Editing an antibody Fv against PAI 1

The target is protease synthase and sporulation negative regulatory protein PAI 1, from Bacillota: MDKVNIRECKYEDLIKVEKLQRKWANEDITYGFVPAKLSYLESKLGKYFLVAELDNNIIGFVYGTIHEAKNMSIIPNGQFYIEIDDIYILAESRKKGLGSILLDKILEVAKENGIEKSLVYSATKDMDNVIDFYKKHNYKTWYIQMFKD

The starting Fv, numbered sequentially along each chain, is: VH: QVQLVQSGGEVKKPGASVKVSCKASGYEIDEYDMSWVRQAPGQGLEWMGWINTYNGKTNYEQKFQGRVTMTTDTSTGTAYMELRSLTSDDTAVYYCARDLLQRRYEFDQDAMGVWGQGTTVTVSS VL: DIQLTQSPDSLAVSLGERATINCKSSQSVLWLPREKNKLAWYQQKPGQPPKLLIYWDYSRHSGVPDRFSGSGSGTDFTLTISSLQAEDVAVYYCQQYYSFPLTFGGGTKVDIK

This is the structural model for those sequences.
């Protein structure tokens, strides 16, 4: 993706990100997903909300939230971590490393602010691939929830 | 400012129905889920049910199943709770209560961050 | 269904003294994705709706004075008012939002001694 620009999301981008949220919901690849509205996305603006831009089009995004750990088995009390809340790439732009680039960049921004720990959870319908993706980024599995019809 | 404004108090006879409205202002009603909670005189809080204000799905407490209906009208920003076949045991203050956080998943249980002022329903012969 | 048992039913505390309210859950309310208990505390004054004080067992809601604190261990939860003020006279409720049906504790009335 030679001309893809990864940058902080601007207020002007929110309409385009909202459209991607609806495309994500329409793909039906995540159990129980409800597309985020403009007001929710606006509340996430800041250094931990990044977009992938190609030819003035938004083709992907990632955003996260900083938390302070308390009473967690995997992160000591008082330490800060970034939770990756949503990460999405347009279907036609996938399998080109964009997801990894977005994830690497938001983790880099967090590290520049002294935050080296990260957490993610997912209700994906394609769990094997999502696990492989995060393991390539040195995430460890904490727990898995499974259901039987 | 974010607030929930409920309809006024009502006096009903046994066997009647009541429909309480809850008008949301300061936010879009379909962004946060909503619960209805009642409180009989001198008693504690009793959860009645929950509605996903985006897709209209509900979960009702067992004792109200079959006689409660919760709905949302997004065009007016108003939620409704209708309770049918009233008895004197339904005399209470009825509250709408909005989730603390914006919905991320279809079934997200959350604390109740914003409450309406309450609607007193009195059921007497 | 998850039952919440509050104790005591009522409590009288001198101004400036510590008030402690207990809530016991019949089963775990631990939400594993963040290892946080889905337990809240509400304050209700006469003639008013409940007001959220604490969520995730220890997190203070915006605008809540820091004399209010929550803690939990297993299924046992505590609301503490470190220095009781006259304006803190109210009934306090715990509530779980781990699973439907959502349930409240029976309430604890706090008065000034």
């Amino acid at each position: 993706m030679d001309k893809v620009n990864i940058r902080e999301c601007k207020y002007e981008d929110l309409i385009k990100v909202e459209k991607l949220q609806r495309k994500w919901a329409n793909e039906d690849i995540t159990y129980g997903f409800v597309p985020a509205k403009l007001s929710y996305l606006e509340s996430k603006l800041g250094k931990y909300f990044l977009v992938a831009e190609l030819d003035n089009n938004i083709i992907g995004f990632v955003y996260g939230t900083i938390h302070e750990a308390k009473n967690m088995s995997i992160i000591p009390n008082g330490q800060f971590y970034i939770e990756i809340d949503d990460i999405y790439i347009l279907a036609e732009s996938r399998k080109k490393g964009l997801g990894s680039i977005l994830l690497d960049k938001i983790l880099e921004v967090a590290k520049e602010n002294g935050i080296e720990k990260s957490l993610v959870y997912s209700a994906t319908k394609d769990m094997d691939n999502v696990i492989d993706f995060y393991k390539k980024h040195n995430y460890k599995t904490w727990y898995i929830q499974m259901f039987k019809d | 400012q974010v607030q929930l404004v409920q309809s006024g108090g009502e006096v009903k006879k046994p066997g009647a129905s009541v429909k309480v409205s809850c008008k949301a202002s300061g936010y879009e009603i379909d962004e946060y889920d909503m619960s209805w909670v009642r409180q009989a005189p001198g008693q504690g809080l009793e959860w009645m049910g929950w509605i996903n204000t985006y897709n209209g799905k509900t979960n009702y407490e067992q004792k109200f199943q079959g006689r409660v209906t919760m709905t949302t009208d997004t065009s007016t920003g108003t939620a409704y709770m209708e309770l049918r076949s009233l008895t004197s045991d339904d005399t209470a203050v009825y509250y709408c209560a909005r989730d603390l956080l914006q919905r991320r998943y279809e079934f997200d249980q959350d604390a109740m961050g914003v409450w309406g002022q309450g609607t007193t329903v009195t059921v007497s012969s | 269904d998850i039952q919440l048992t509050q104790s005591p039913d009522s409590l009288a505390v001198s101004l400036g003294e510590r008030a402690t309210i207990n809530c016991k859950s019949s089963q775990s309310v631990l939400w594993l994705p963040r290892e946080k208990n889905k337990l809240a505390w509400y304050q209700q004054k006469p003639g008013q709706p409940p007001k959220l004080l604490i969520y995730w067992d220890y997190s203070r809601h915006s605008g809540v004075p820091d004399r209010f604190s929550g803690s939990g261990s297993g299924t046992d939860f505590t609301l503490t008012i470190s220095s009781l003020q006259a304006e803190d006279v109210a009934v306090y409720y715990c509530q779980q939002y781990y699973s439907f049906p959502l349930t409240f504790g029976g309430g604890t009335k706090v008065d000034i001694k």

Every structure and binding effect described here is a computational prediction, not a measurement.

The first trial is heavy R103P/G113A, in CDR-H3. R103 only grazes target V34, and G113 has no steady target contact. Is binding tightened or loosened? Greatly tightened, by the look of the prediction, and both edits enter the running best. P103 still grazes V34, A113 stays clear, and heavy Q102 loses a hydrogen bond to the backbone of target Y40. The contacts don't explain the gain, though proline may stiffen the loop in a useful shape.

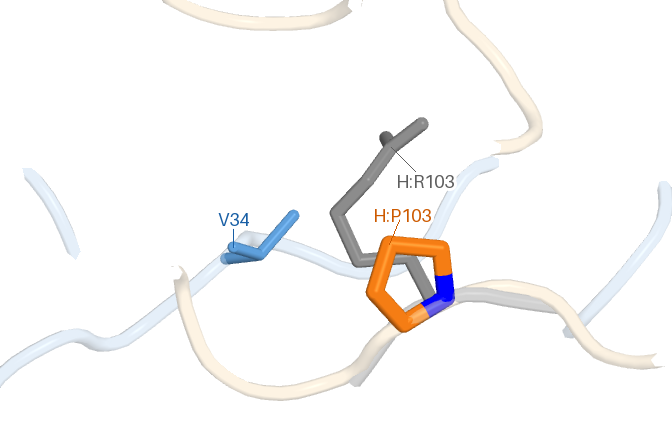
Heavy R103P beside target V34, with the old side chain gray, the new one orange and the target blue. The close-ups each come from a single predicted structure, whose polar contacts are dashed; the text counts only contacts that most of the models share.

Heavy Y105 rests on target G32 and A123, while heavy E106 lies against G32 and shares a backbone hydrogen bond with it. How does heavy Y105F/E106F compare with the running best in predicted affinity? It falls far short. No reliable pose emerges, so we cannot tell whether the missing hydroxyl or the added ring is responsible.

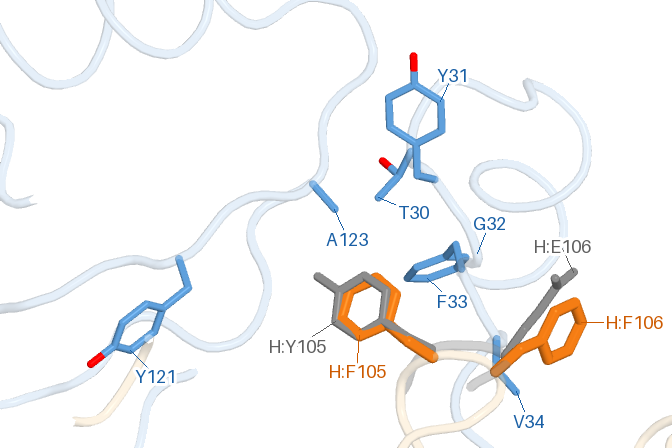
Heavy Y105F/E106F near target G32, F33 and A123.

Heavy Q102 hydrogen-bonds to target S39 and leans on Y40, and light L32 touches target Y143. Would swapping the running best for heavy Q102R with light L32G improve our hit? No, a large predicted setback. The Fv cannot be placed with confidence. Arginine may be too long for the site, and glycine gives up a hydrophobic side chain.

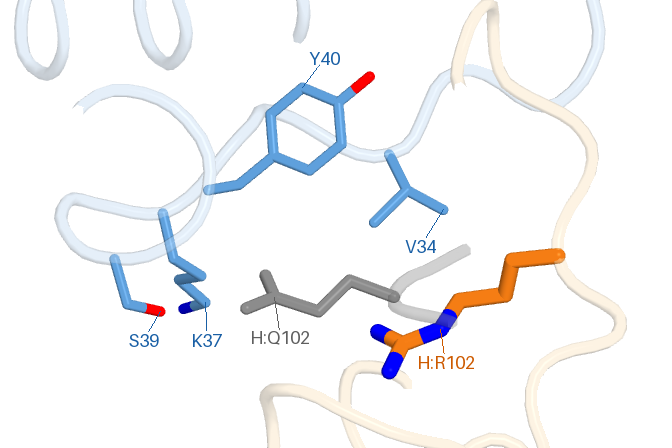
Heavy Q102R, laid onto the earlier pose, near target K37, S39 and Y40.

Heavy E106A with light R34L alters the contact with target G32 and removes an arginine that touches target H67 and forms a salt bridge with E83. Your verdict: tighter, looser or the same? Much looser, as computed. The binding geometry is uncertain, but leucine cannot pair with an acid, which is one plausible cost.

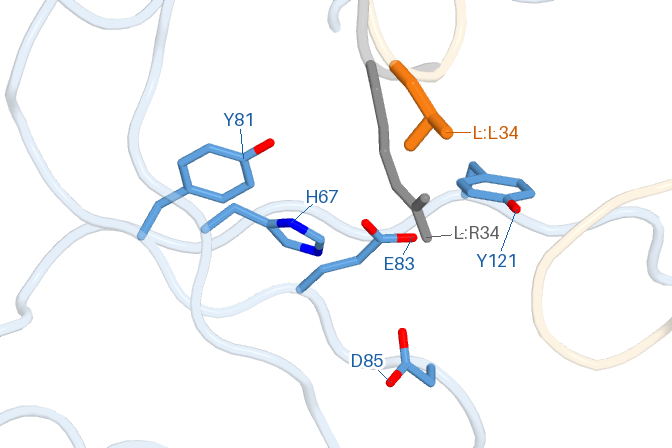
Light R34L, laid onto the earlier pose, near target H67, E83 and Y121.

Heavy D30 forms a salt bridge with target K37, and light Y58 lies against target K70. With heavy D30S and light Y58F, does binding tighten or loosen? It is predicted to loosen. Both new residues merely brush their lysines, and light W31 loses contact with target Y121. The missing charge pair is a likely contributor.

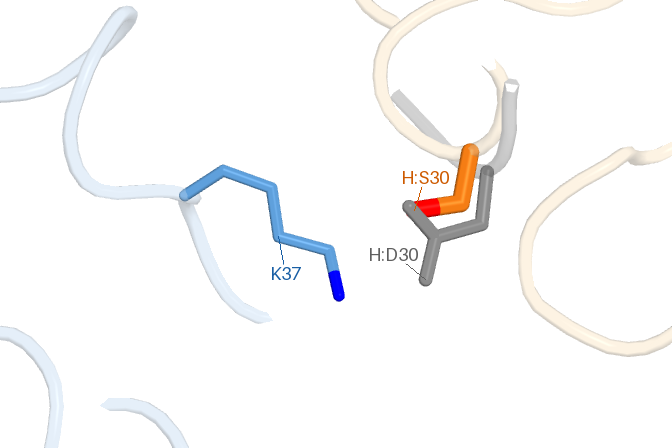
Heavy D30S beside target K37.

Heavy Q102H/Y105F replaces the glutamine at target S39 and Y40 and the tyrosine at target G32 and A123. Where does its modelled affinity stand against the running best? Far below it, with no dependable pose. Both variants carrying Y105F fare badly, so the hydroxyl may matter, but neither isolates it.

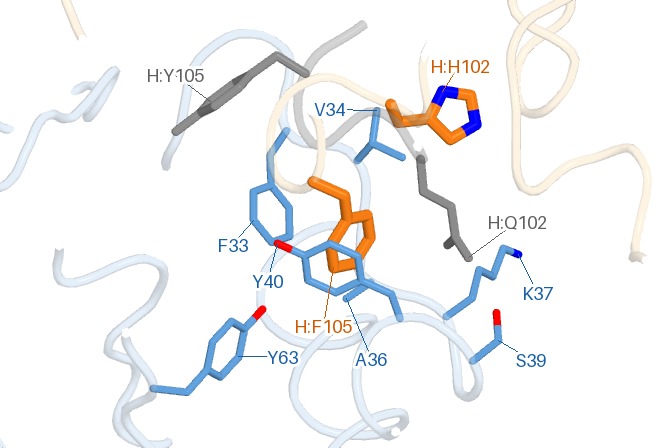
Heavy Q102H/Y105F, laid onto the earlier pose, near target F33, S39 and Y40.

Heavy E106R with light E35K reverses two charges. Heavy E106 sits on target G32, while light E35 nestles among target M72, S73 and W142, hydrogen-bonding to the side chain and backbone of S73. Would this swap be an improvement? No, a major setback in predicted binding. There is no trustworthy pose to inspect, though lysine cannot accept hydrogen bonds as glutamate does.

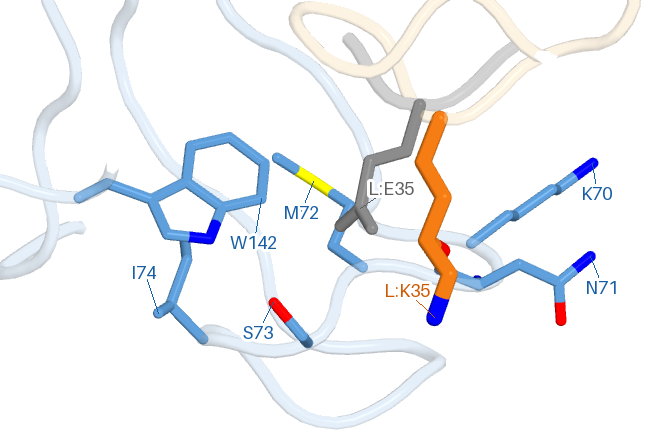
Light E35K near target M72, S73 and W142.

Now take heavy E106V/F107W. E106 holds target G32, while F107 has no lasting contact. Tighter, looser or the same? Tighter, the prediction says, and this becomes the running best. V106 keeps the packing and backbone bond at G32, so neither requires an acid. W107 reaches target Y31, G32 and A123 and hydrogen-bonds to Y121, which gains contact with heavy Y105 and loses it with light W31. The larger ring probably covers unused surface, although valine may share the credit.

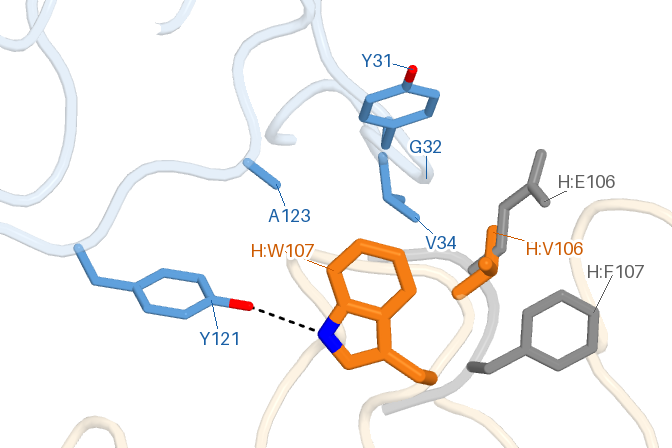
Heavy E106V/F107W with target Y31, G32, Y121 and A123.

Heavy R104 hydrogen-bonds to target Q21, Y63 and the V34 backbone, lies against A36 and Y40, and pairs with D86. Light P33 rests on target Y121. Does heavy R104K with light P33R tighten or loosen binding? It loosens it sharply, by the computed result, and no convincing pose remains. Lysine keeps the charge but probably cannot sustain arginine's spread of hydrogen bonds, and losing proline may also unsettle CDR-L1.

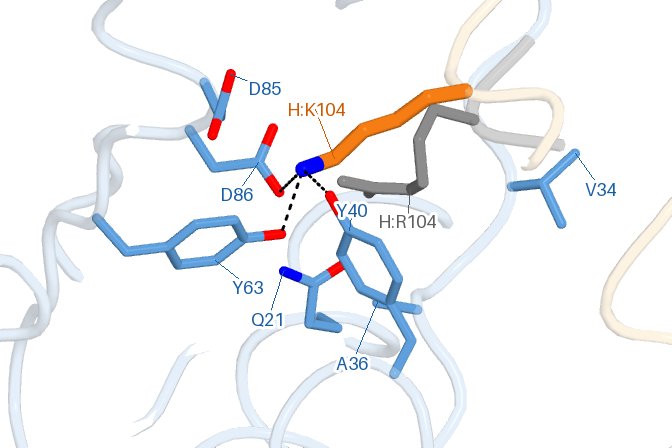
Heavy R104K among target Q21, V34, Y40, Y63 and D86.

Heavy Q102H/V106P changes the partners of target S39, Y40 and G32. How does its predicted affinity compare? It trails the running best badly. The pose shifts: H102 bonds to the target V34 backbone in place of S39, P106 meets target Y31, and heavy R104 loses its bonds to Q21 and V34. New contacts at target K37 apparently don't compensate. Proline has no backbone NH, which may explain the vanished G32 bond.

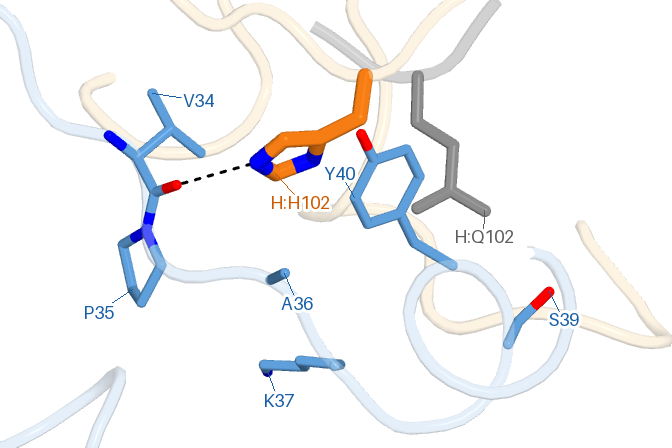
Heavy Q102H near target V34, A36, S39 and Y40.

Consider heavy L101E/Q102E/P103R with light Y98L. Of the old residues, Q102 engages target S39 and Y40, P103 skims V34, and the others make no steady contact. Would adopting it improve our hit? No, it is a large predicted step back. E102 keeps the S39 bond and adds one to the Y40 backbone, R103 presses on V34, and heavy Y105 trades target G32 and Y121 for F33. These contacts hardly explain the drop; losing the proline might.

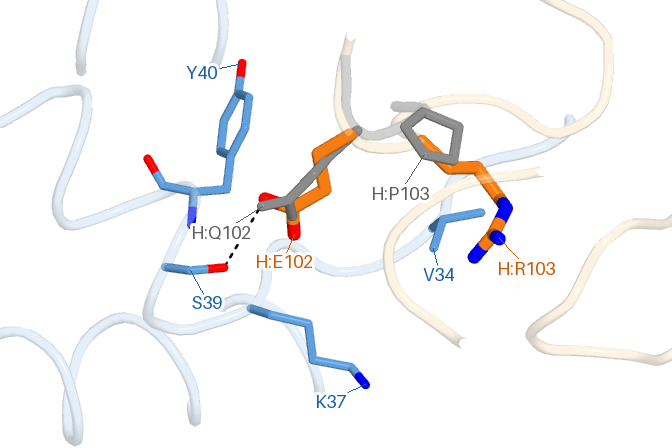
Heavy Q102E/P103R with target V34, S39 and Y40.

Next comes heavy N52L with light V29L/L32F/D57A. Only light L32 steadily touches the target, at Y143. What is your verdict? Tighter in the prediction, and all four edits join the running best. F32 spans target W142 and Y143, the other three stay out of contact, and heavy Y105 leaves target Y121. A ring plausibly suits this aromatic patch, but the other edits could help indirectly.

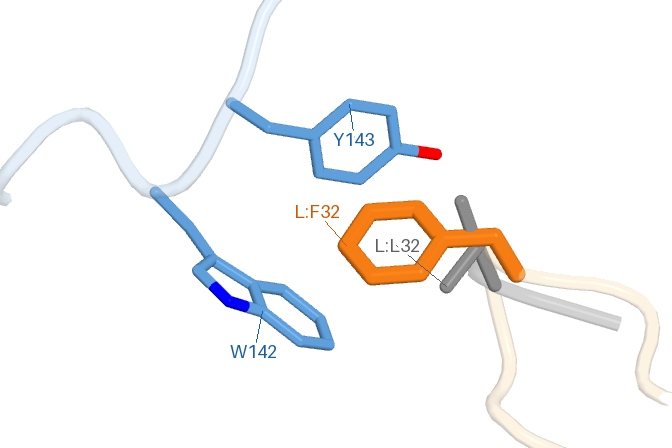
Light L32F beside target W142 and Y143.

Heavy L101R/Q102P/P103R/V106L replaces the noncontacting L101 and the residues meeting target S39, Y40, V34 and G32. Is binding tightened or loosened? Heavily loosened, as modelled. L106 keeps the G32 bond and joins R103 against V34, but P102 cannot bond to S39. Heavy Y105 also leaves G32, and light F32 leaves target W142. Moving the proline may distort the loop.

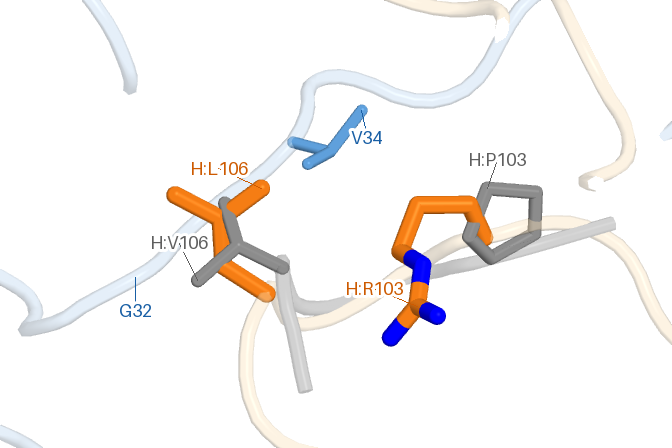
Heavy P103R/V106L with target G32 and V34.

Heavy Y54 covers target V34 and P35, and heavy W107 covers Y31, G32 and A123. Light R34 pairs with target E83, and light E35 bonds to S73. How does heavy Y54W/W107F with light R34K/E35W measure up to the running best? Its expected affinity is far lower. Light K34 preserves the salt bridge, but heavy W54 loses P35, heavy F107 disengages, and light W35 lies on target W142 and Y143 without the S73 bonds. Added aromatic contact seemingly cannot repay those losses.

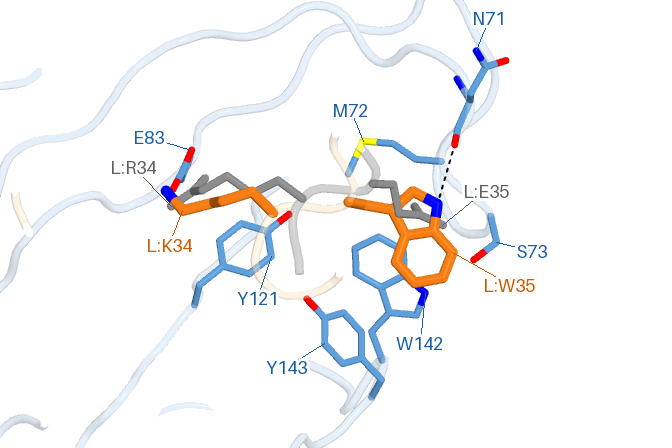
Light R34K/E35W near target S73, E83, W142 and Y143.

Heavy E31 lies along target K37 and hydrogen-bonds to S39, while heavy P103 just reaches V34. Would heavy E31R/P103I give us a better hit? No, a severe predicted setback. I103 meets V34 more fully, but neither R31 nor heavy Q102 bonds to S39. Those lost bonds, a positive charge beside K37 and a more flexible loop could all contribute.

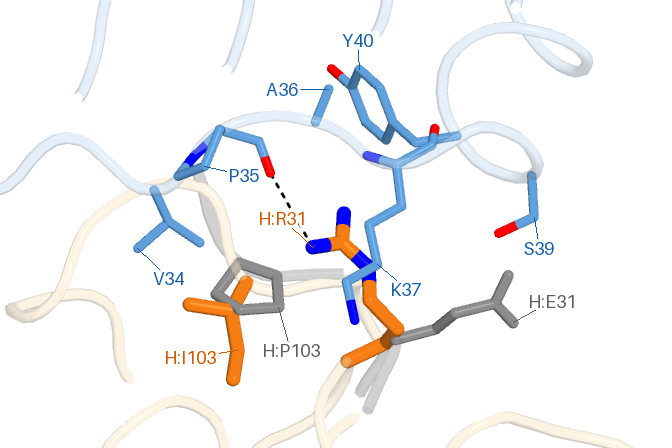
Heavy E31R/P103I with target V34, K37 and S39.

The best design overall carries heavy N52L/R103P/E106V/F107W/G113A and light V29L/L32F/D57A. It is predicted to bind far better than the start, with a confidently modelled interface: VH: QVQLVQSGGEVKKPGASVKVSCKASGYEIDEYDMSWVRQAPGQGLEWMGWILTYNGKTNYEQKFQGRVTMTTDTSTGTAYMELRSLTSDDTAVYYCARDLLQPRYVWDQDAMAVWGQGTTVTVSS VL: DIQLTQSPDSLAVSLGERATINCKSSQSLLWFPREKNKLAWYQQKPGQPPKLLIYWAYSRHSGVPDRFSGSGSGTDFTLTISSLQAEDVAVYYCQQYYSFPLTFGGGTKVDIK

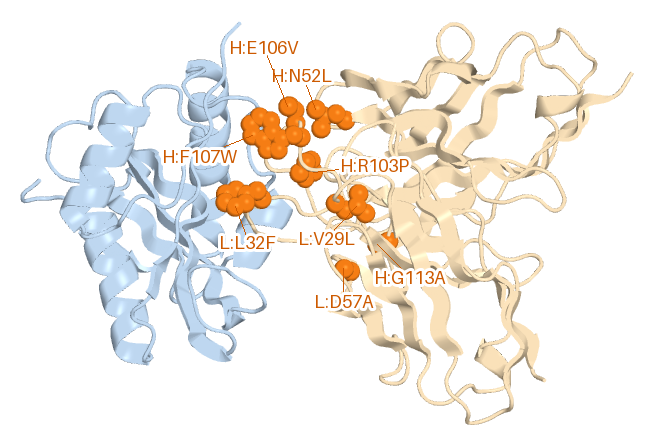
The final complex, with the target pale blue, the binder pale orange and side chains that differ from the start as orange spheres.

So what does this target want? In CDR-H3, the predictions favor glutamine at heavy 102 for target S39 and Y40, proline at 103, probably for loop shape, and arginine at 104 for the polar network around target D86. They favor tyrosine at heavy 105, a residue such as valine at 106 that preserves the backbone bond to target G32, and tryptophan at 107 against target Y31, G32 and A123. Nearby, acids at heavy 30 and 31 suit target K37 and S39, and heavy Y54 covers V34 and P35.

In CDR-L1, they favor phenylalanine at light 32 and proline at 33 by target W142, Y143 and Y121, a positive charge at light 34 for target E83, and glutamate at light 35 for target S73. Since the edits come in groups, each preference is an inference. Taken together, the predictions argue against reversing the charge at heavy 31 or light 35, putting proline at heavy 102 or 106, and trading well-placed hydrogen bonds for bulk.